The target is a CBS domain-containing protein from Aeribacillus, or possibly one domain of it. The site we are looking at is a largely helical surface, where glutamates lie among hydrophobic residues next to a loop bearing histidines.

Here is the target: MKKVKEIMSTNCIFCTPLENVFEAAVKMKESNADAVLIVENDQLAGIITDRDLVTKGIAEKRPGSTKITDVMNGDVVTITPDASAEDAAEMLAAHHIHHLPVVEDGKVVGIITERCFT

And here is the starting binder, an antibody Fv: VH: EVQLVQSGAEVKKPGASVKVSCKASGYTFTSHIDHWVRQAPGQGLEWIGGIVVRFSVPKYRQKFQGRVTMTADTSTSTVYMELSSLRSEDTAVYYCARQIFPKGSKRPSYYLDVWGQGTLVTVSS VL: DVQVTQSPSSLSASVGDRVTITCRSSQSLLNKHGINYLSWYLHKPGKAPQLLIYEASNRASGVPDRFSGSGSGTDFTLTISSLQPEDFATYYCMQGLSGPFTFGQGTKVEIK

The two are predicted to dock like this:
């Protein structure tokens, strides 16, 4: 029985709420990543995926200077590192999401994605 | 039409294993959790476990841990539950049921909306 | 584990009677979004269980208006406003808040 901390990725990329959609996209490009975590005052404030940039950004005719907080998902579902891998799989499926941040004591310590289960 | 169709009744001796199938139709197979619930004669409903079909990740009730295996075959839209080291108290009707995640909902749903017809497993010495 | 307990274990009633079944949970089933993870099922011998009520108060598709669910937190009620011949069955509540998912012991509704 594996725990989240045993399968999670620790390679997370971050933005602050002061950044824009263009800067988030650049970080995704440079890190070959499909999601960015938004952190304010050491707390997870949101997540933005490359799909969010397409559907909430480009499709809404928003420029790259758009505030990241206008595009991000601020109601972020999270999990703890001591939770079971089975609970993580259930949460990804139940919430129809592909990125599940791992949070301990208010701080991001990793992320669960599809690849964590292969 | 959404359906779960289970394999037929089984008669087994103590110590044997049984594998029950549950074939899904009428919906996207990978968008749900398949659950297994049994009812022994004169008893209520007892949850055994479930499998997140999208990832083939099972979760078992502690009581059954080590004796139950759940698997999914996406090519045939079929989930299997295998129960080993059978005892007479495992005599029951075994149901599969789905927990679906409605599209467009921002939150998960935790109920069993469609059930299979049941599979009677009889364990007799 | 979260336990749910039904009351009564059985009852006798006549067609047309109002029937009330209660379910009490050992822990609150209300999540932070105001959703109660309690569901009600009808079960007849030889048939598959049938979902009646989900999230405490929502009728499942095709379930008649005489069935209603109410309650929040730890105390929940299934009401059948006017019992019909097809309603004689065993009724179960189930909590879905956390694994293992657990059912009440059942309430058998019998013809008087």

Numbering runs sequentially along each chain. All structures and outcomes come from a prediction model, so real binding may differ.

At the start, the heavy chain makes the contacts. Heavy Ile33, Val52, Phe55 and Val57 lie against the helices, and heavy Phe101, Pro102 and Pro108 meet the stretch from target Ala93 to His96. Heavy Arg54 pairs with target Glu114, and heavy Lys59 with target Asp87 and Glu90. Each variant is made from the best design so far, the incumbent, and ranked against it.

## Heavy Pro108Ile

We begin in CDR-H3 with heavy Pro108Ile, which ranks worse. The proline rests against target Ala94 and His95, whereas the isoleucine variant cannot be placed with confidence. Proline restricts the backbone, so it may hold the loop in a useful shape. We keep it.

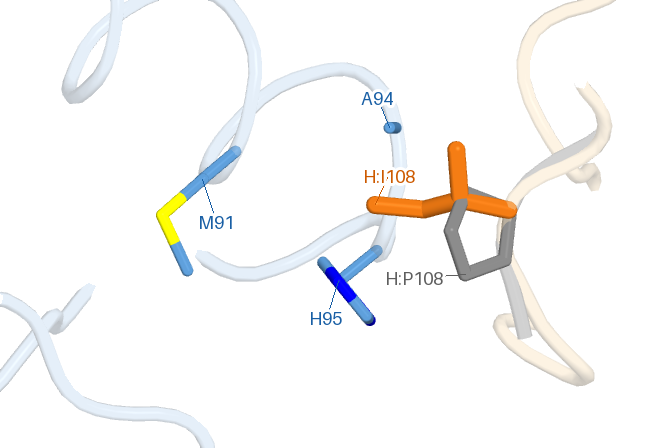
Heavy Pro108Ile is laid onto the earlier pose near target Met91, Ala94 and His95, with the old side chain gray, the new one orange and target residues blue. Here and below, any dashes link polar atoms that lie close in one sampled model; a bond that most other predictions lack is treated as absent in the text.

## Heavy Val52Met

Heavy Val52Met, in CDR-H2, is a poorer predicted binder. Valine sits against target Ala89 and Glu90, and methionine leaves the binding arrangement uncertain. A long side chain probably fits badly where a compact one already reaches the helix.

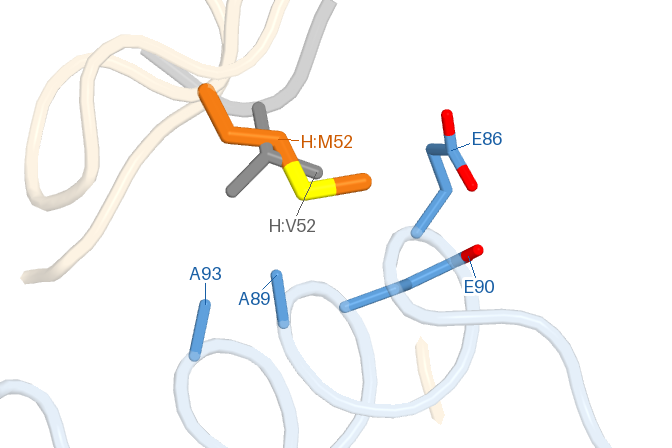
Heavy Val52Met is shown with target Glu86, Ala89, Glu90 and Ala93.

## Light Gly99Arg

Over in CDR-L3, light Gly99Arg brings a predicted gain. Glycine has no consistent contact with the target, while arginine forms a salt bridge with target Glu90. Its length and positive charge plausibly let the light chain reach this acidic patch. This variant becomes the incumbent.

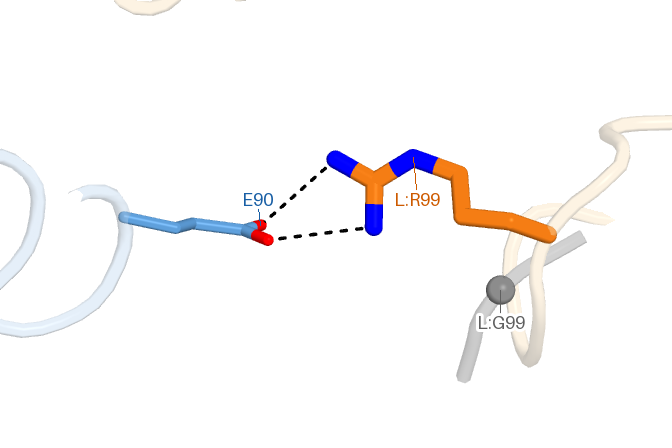
Light Gly99Arg appears beside target Glu90.

## Heavy Val52Lys

Heavy Val52Lys ranks far worse. Valine's fit against target Ala89 and Glu90 gives way to a complex that cannot be reliably modelled. You might expect lysine to suit the nearby glutamates, but it probably forces both extra length and a charge into a snug spot.

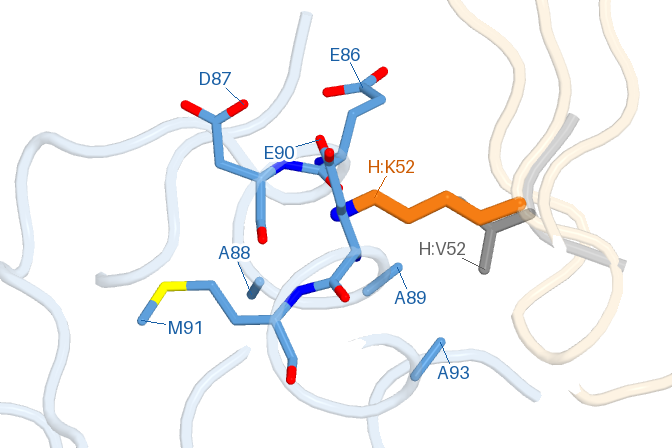
Heavy Val52Lys is laid onto the earlier pose, with target Glu86 through Met91 and Ala93.

## Heavy Arg54Val

Heavy Arg54Val, in CDR-H2, is computed to be unfavorable. Consider what arginine does on the target: it leans on Leu92, hydrogen bonds to His98 and the backbone of Leu92 and Ile97, and forms a salt bridge with Glu114. Valine, short and nonpolar, keeps no regular contact at all. Arginine stays.

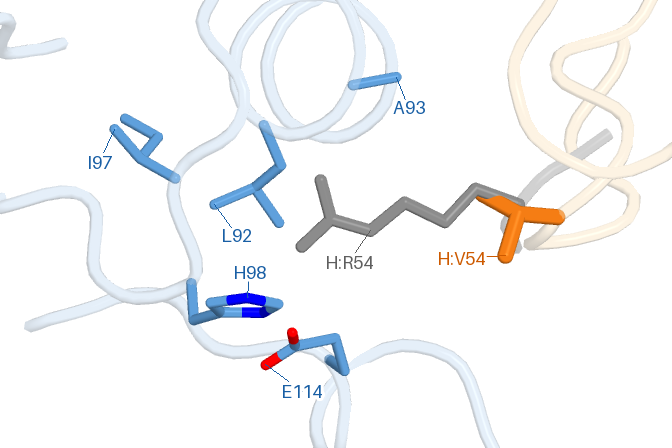
Heavy Arg54Val is shown with target Leu92, Ala93, Ile97, His98 and Glu114.

## Heavy Ile33His

In CDR-H1, heavy Ile33His gives a large predicted loss. Isoleucine presses against target Glu90, and with histidine there is no dependable placement to inspect. Glutamate has a nonpolar stem beneath its charge, which an aliphatic side chain may fit better than a flat, polar ring.

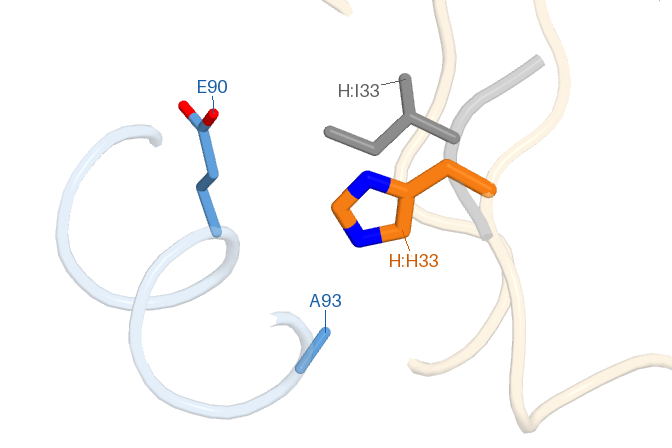
Heavy Ile33His appears with target Glu90 and Ala93.

## Heavy Val52Leu

Heavy Val52Leu ranks worse than the incumbent. Leucine keeps valine's contacts with target Ala89 and Glu90 and adds Ala93, but heavy Val57 loses its hold on target Ala89 and Phe117. The extra bulk may prop the loop away from the surface. That reading fits methionine and lysine too, since both are larger than valine.

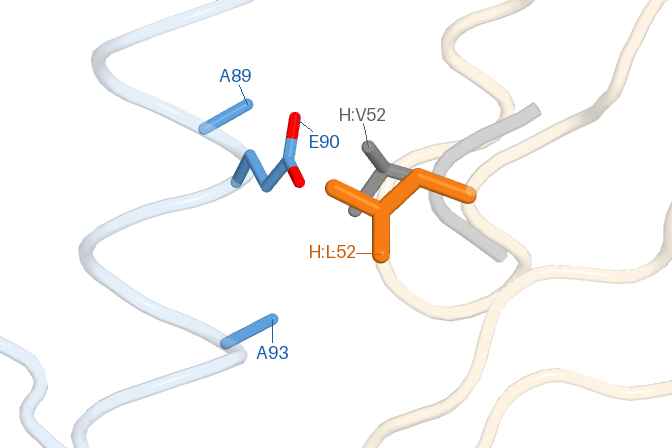
Heavy Val52Leu is drawn with target Ala89, Glu90 and Ala93.

## Heavy Phe55Met

With heavy Phe55Met, in CDR-H2, the ranking is about the same. Both side chains cover target Ala89, Leu92, Glu114 and Phe117, which suggests that this patch accepts a sizeable hydrophobic group with or without a ring. The incumbent keeps its phenylalanine.

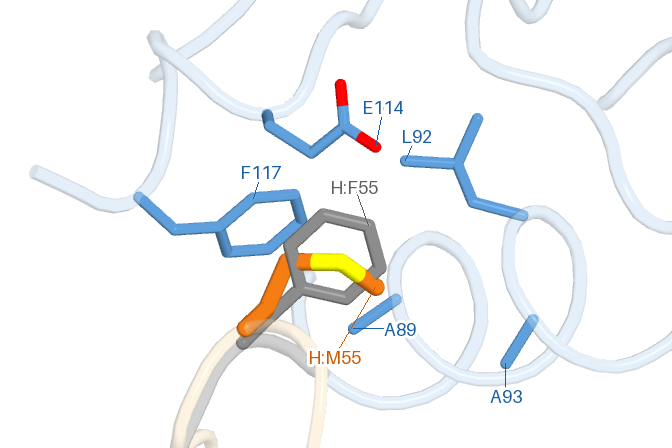
Heavy Phe55Met is shown among target Ala89, Leu92, Ala93, Glu114 and Phe117.

## Heavy Lys106Ser

Heavy Lys106Ser, in CDR-H3, is computed to be roughly neutral. Lysine makes a backbone hydrogen bond with target His95, and so does serine. The long, charged side chain apparently contributes little, and the change is not carried forward.

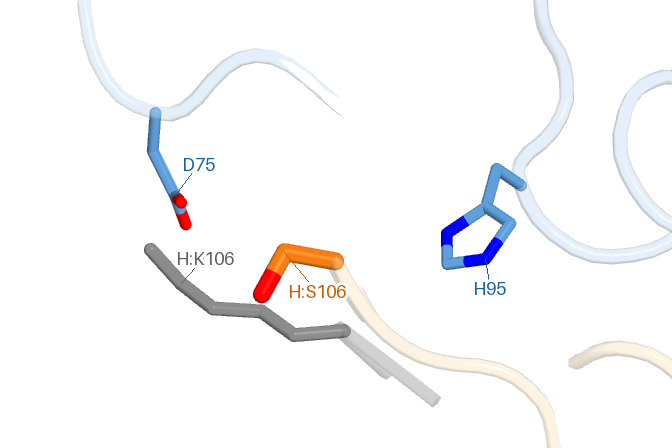
Heavy Lys106Ser appears with target Asp75 and His95.

## Heavy Lys106Asp

Reversing the charge with heavy Lys106Asp leaves the ranking essentially level. The backbone hydrogen bond with target His95 dwindles to a glancing contact. Neither that bond nor the charge seems decisive here, and the incumbent stands.

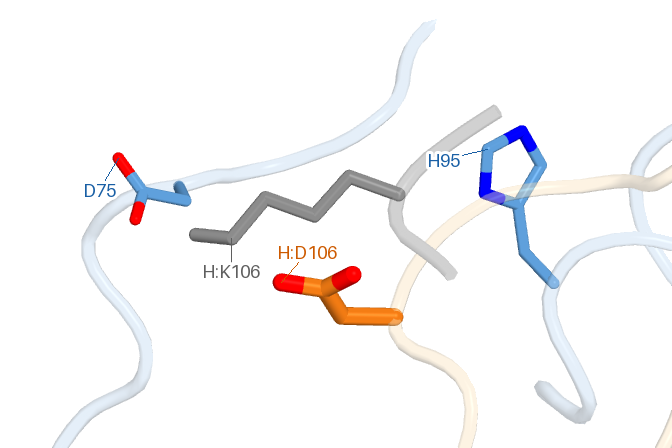
Heavy Lys106Asp is drawn with target Asp75 and His95.

## Heavy Tyr110Arg

Heavy Tyr110Arg, also in CDR-H3, gives no clear predicted gain or loss. Tyrosine only grazes target Glu90, while arginine forms a salt bridge with it. Heavy Gln99 and Pro108 also pick up contacts with that glutamate, and heavy Ser105 gains a backbone hydrogen bond with target His95. However, heavy Lys59 loses its salt bridge to target Asp87. These shifts may offset one another, and tyrosine stays.

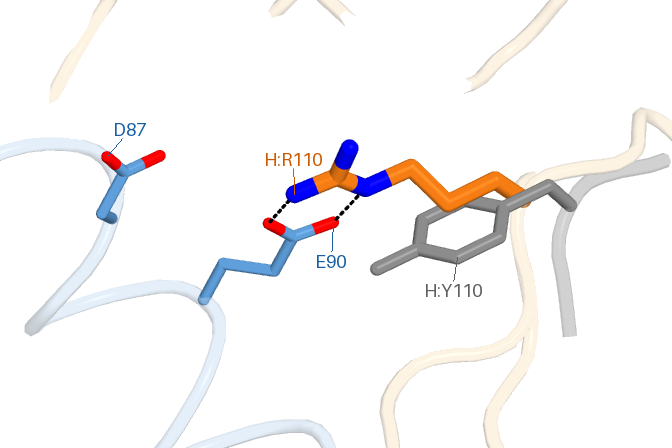
Heavy Tyr110Arg is shown with target Asp87 and Glu90.

## Heavy Phe29Asp

Heavy Phe29Asp, in CDR-H1, ranks far better. Neither residue makes lasting contact with the target, so the contacts do not explain this result. An effect on the loop's shape is possible, but that is conjecture. The change joins light Gly99Arg in the new incumbent.

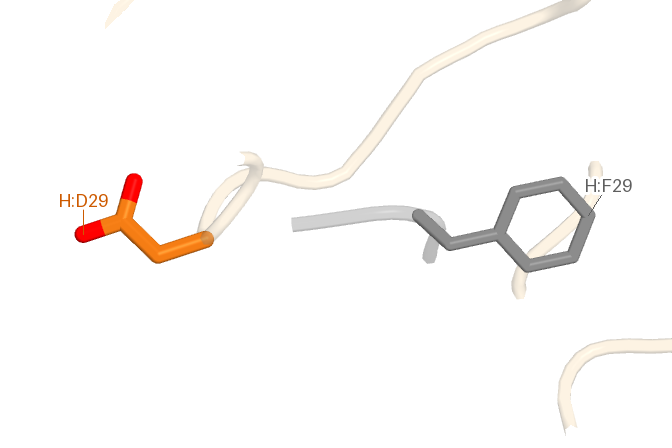
Heavy Phe29Asp is shown with the old binder laid onto the new pose and no target residue close enough to draw.

## Heavy Phe55Lys

Heavy Phe55Lys is a much poorer predicted binder. Phenylalanine lies across target Ala89, Leu92, Glu114 and Phe117, while the lysine variant settles into no trustworthy arrangement. Since methionine is tolerated, the likely problem is putting a charge on this mostly hydrophobic patch.

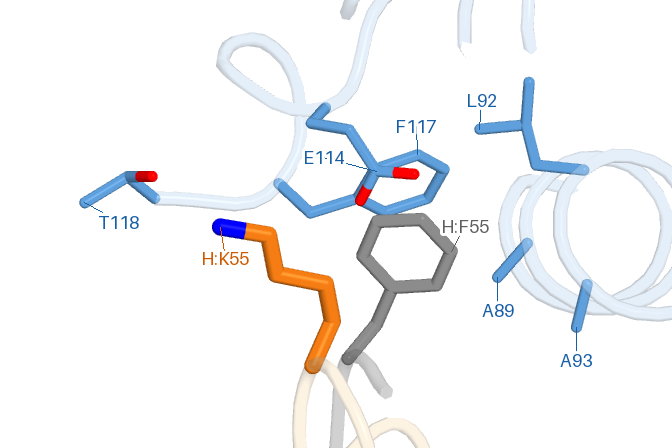
Heavy Phe55Lys appears among target Ala89, Leu92, Ala93, Glu114, Phe117 and Thr118.

## Heavy Arg54Tyr

For heavy Arg54Tyr, the result is a predicted loss. Tyrosine offers a hydrogen bond to target Glu114 in place of the salt bridge, and gives up arginine's contacts with target Leu92, Ile97 and His98. Taken with valine, this suggests that the position depends on arginine's wider polar network.

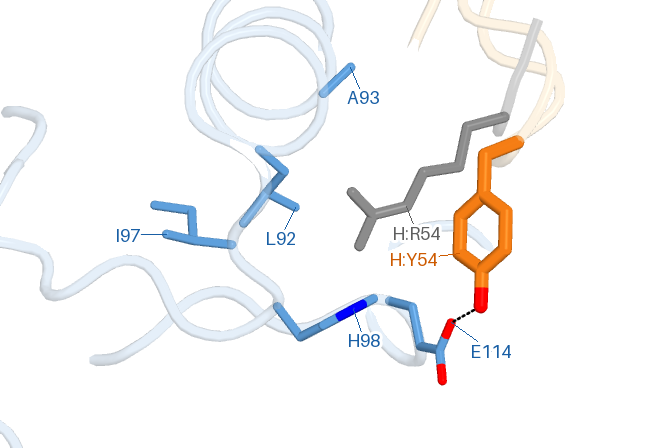
Heavy Arg54Tyr is drawn with target Leu92, Ala93, Ile97, His98 and Glu114.

## Heavy Ser31Asn

Heavy Ser31Asn, in CDR-H1, is computed to be favorable. Serine just brushes target Ala93 and His96, whereas asparagine nestles against both and hydrogen bonds to the histidine. A slightly longer polar side chain seems to close a gap, and we carry it forward.

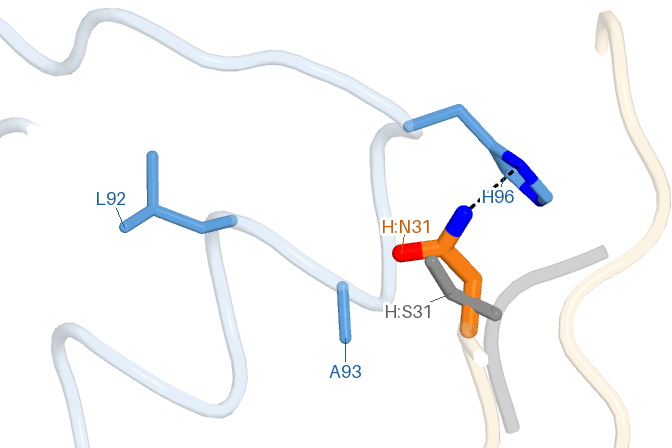
Heavy Ser31Asn is shown with target Leu92, Ala93 and His96.

## What the target wants

The best design overall combines light Gly99Arg, heavy Phe29Asp and heavy Ser31Asn. It ranks far better than the start, and its interface is predicted with confidence.

Here is its sequence: VH: EVQLVQSGAEVKKPGASVKVSCKASGYTDTNHIDHWVRQAPGQGLEWIGGIVVRFSVPKYRQKFQGRVTMTADTSTSTVYMELSSLRSEDTAVYYCARQIFPKGSKRPSYYLDVWGQGTLVTVSS VL: DVQVTQSPSSLSASVGDRVTITCRSSQSLLNKHGINYLSWYLHKPGKAPQLLIYEASNRASGVPDRFSGSGSGTDFTLTISSLQPEDFATYYCMQGLSRPFTFGQGTKVEIK

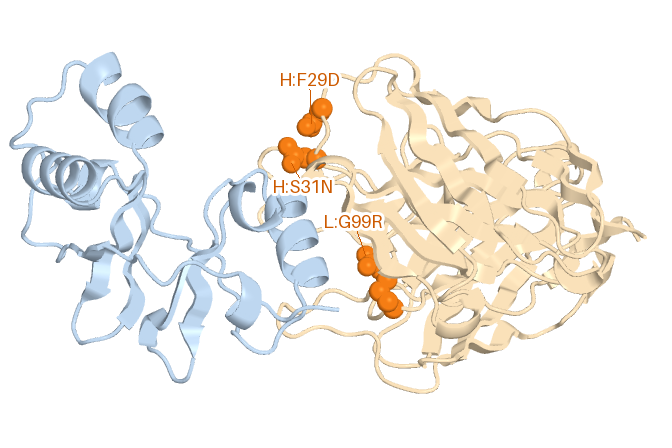
The whole final complex has the target in pale blue and the binder in pale orange, with side chains that differ from the start as orange spheres.

So what do the predictions favor? Against the helices, they favor closely fitted nonpolar side chains: isoleucine at heavy 33, compact valine at heavy 52, and phenylalanine or methionine at heavy 55, with heavy Val57 alongside. At heavy 54 they favor arginine, which links target Glu114 to His98 and the nearby backbone.

Along target Ala93 to His96, they favor asparagine at heavy 31 and proline at heavy 108. Heavy Phe101 and Lys103 also touch this stretch, though no variant tests them. Away from the contacts, aspartate is strongly preferred to phenylalanine at heavy 29, for reasons that remain unclear.

Positive charge is favored only in particular places. Arginine at light 99 pairs with target Glu90, which also takes a hydrogen bond from heavy Tyr110 in the final model, where the starting salt bridges of heavy Lys59 no longer appear. Another arginine at heavy 110 brings no clear benefit, and heavy 106 tolerates either charge.

What the predictions tell us to avoid is extra bulk at heavy 52, trading away the arginine at heavy 54 or the proline at heavy 108, and above all lysine at heavy 52 or 55 and histidine at heavy 33. Even beside a glutamate, those closely packed positions are predicted to do best with nonpolar side chains.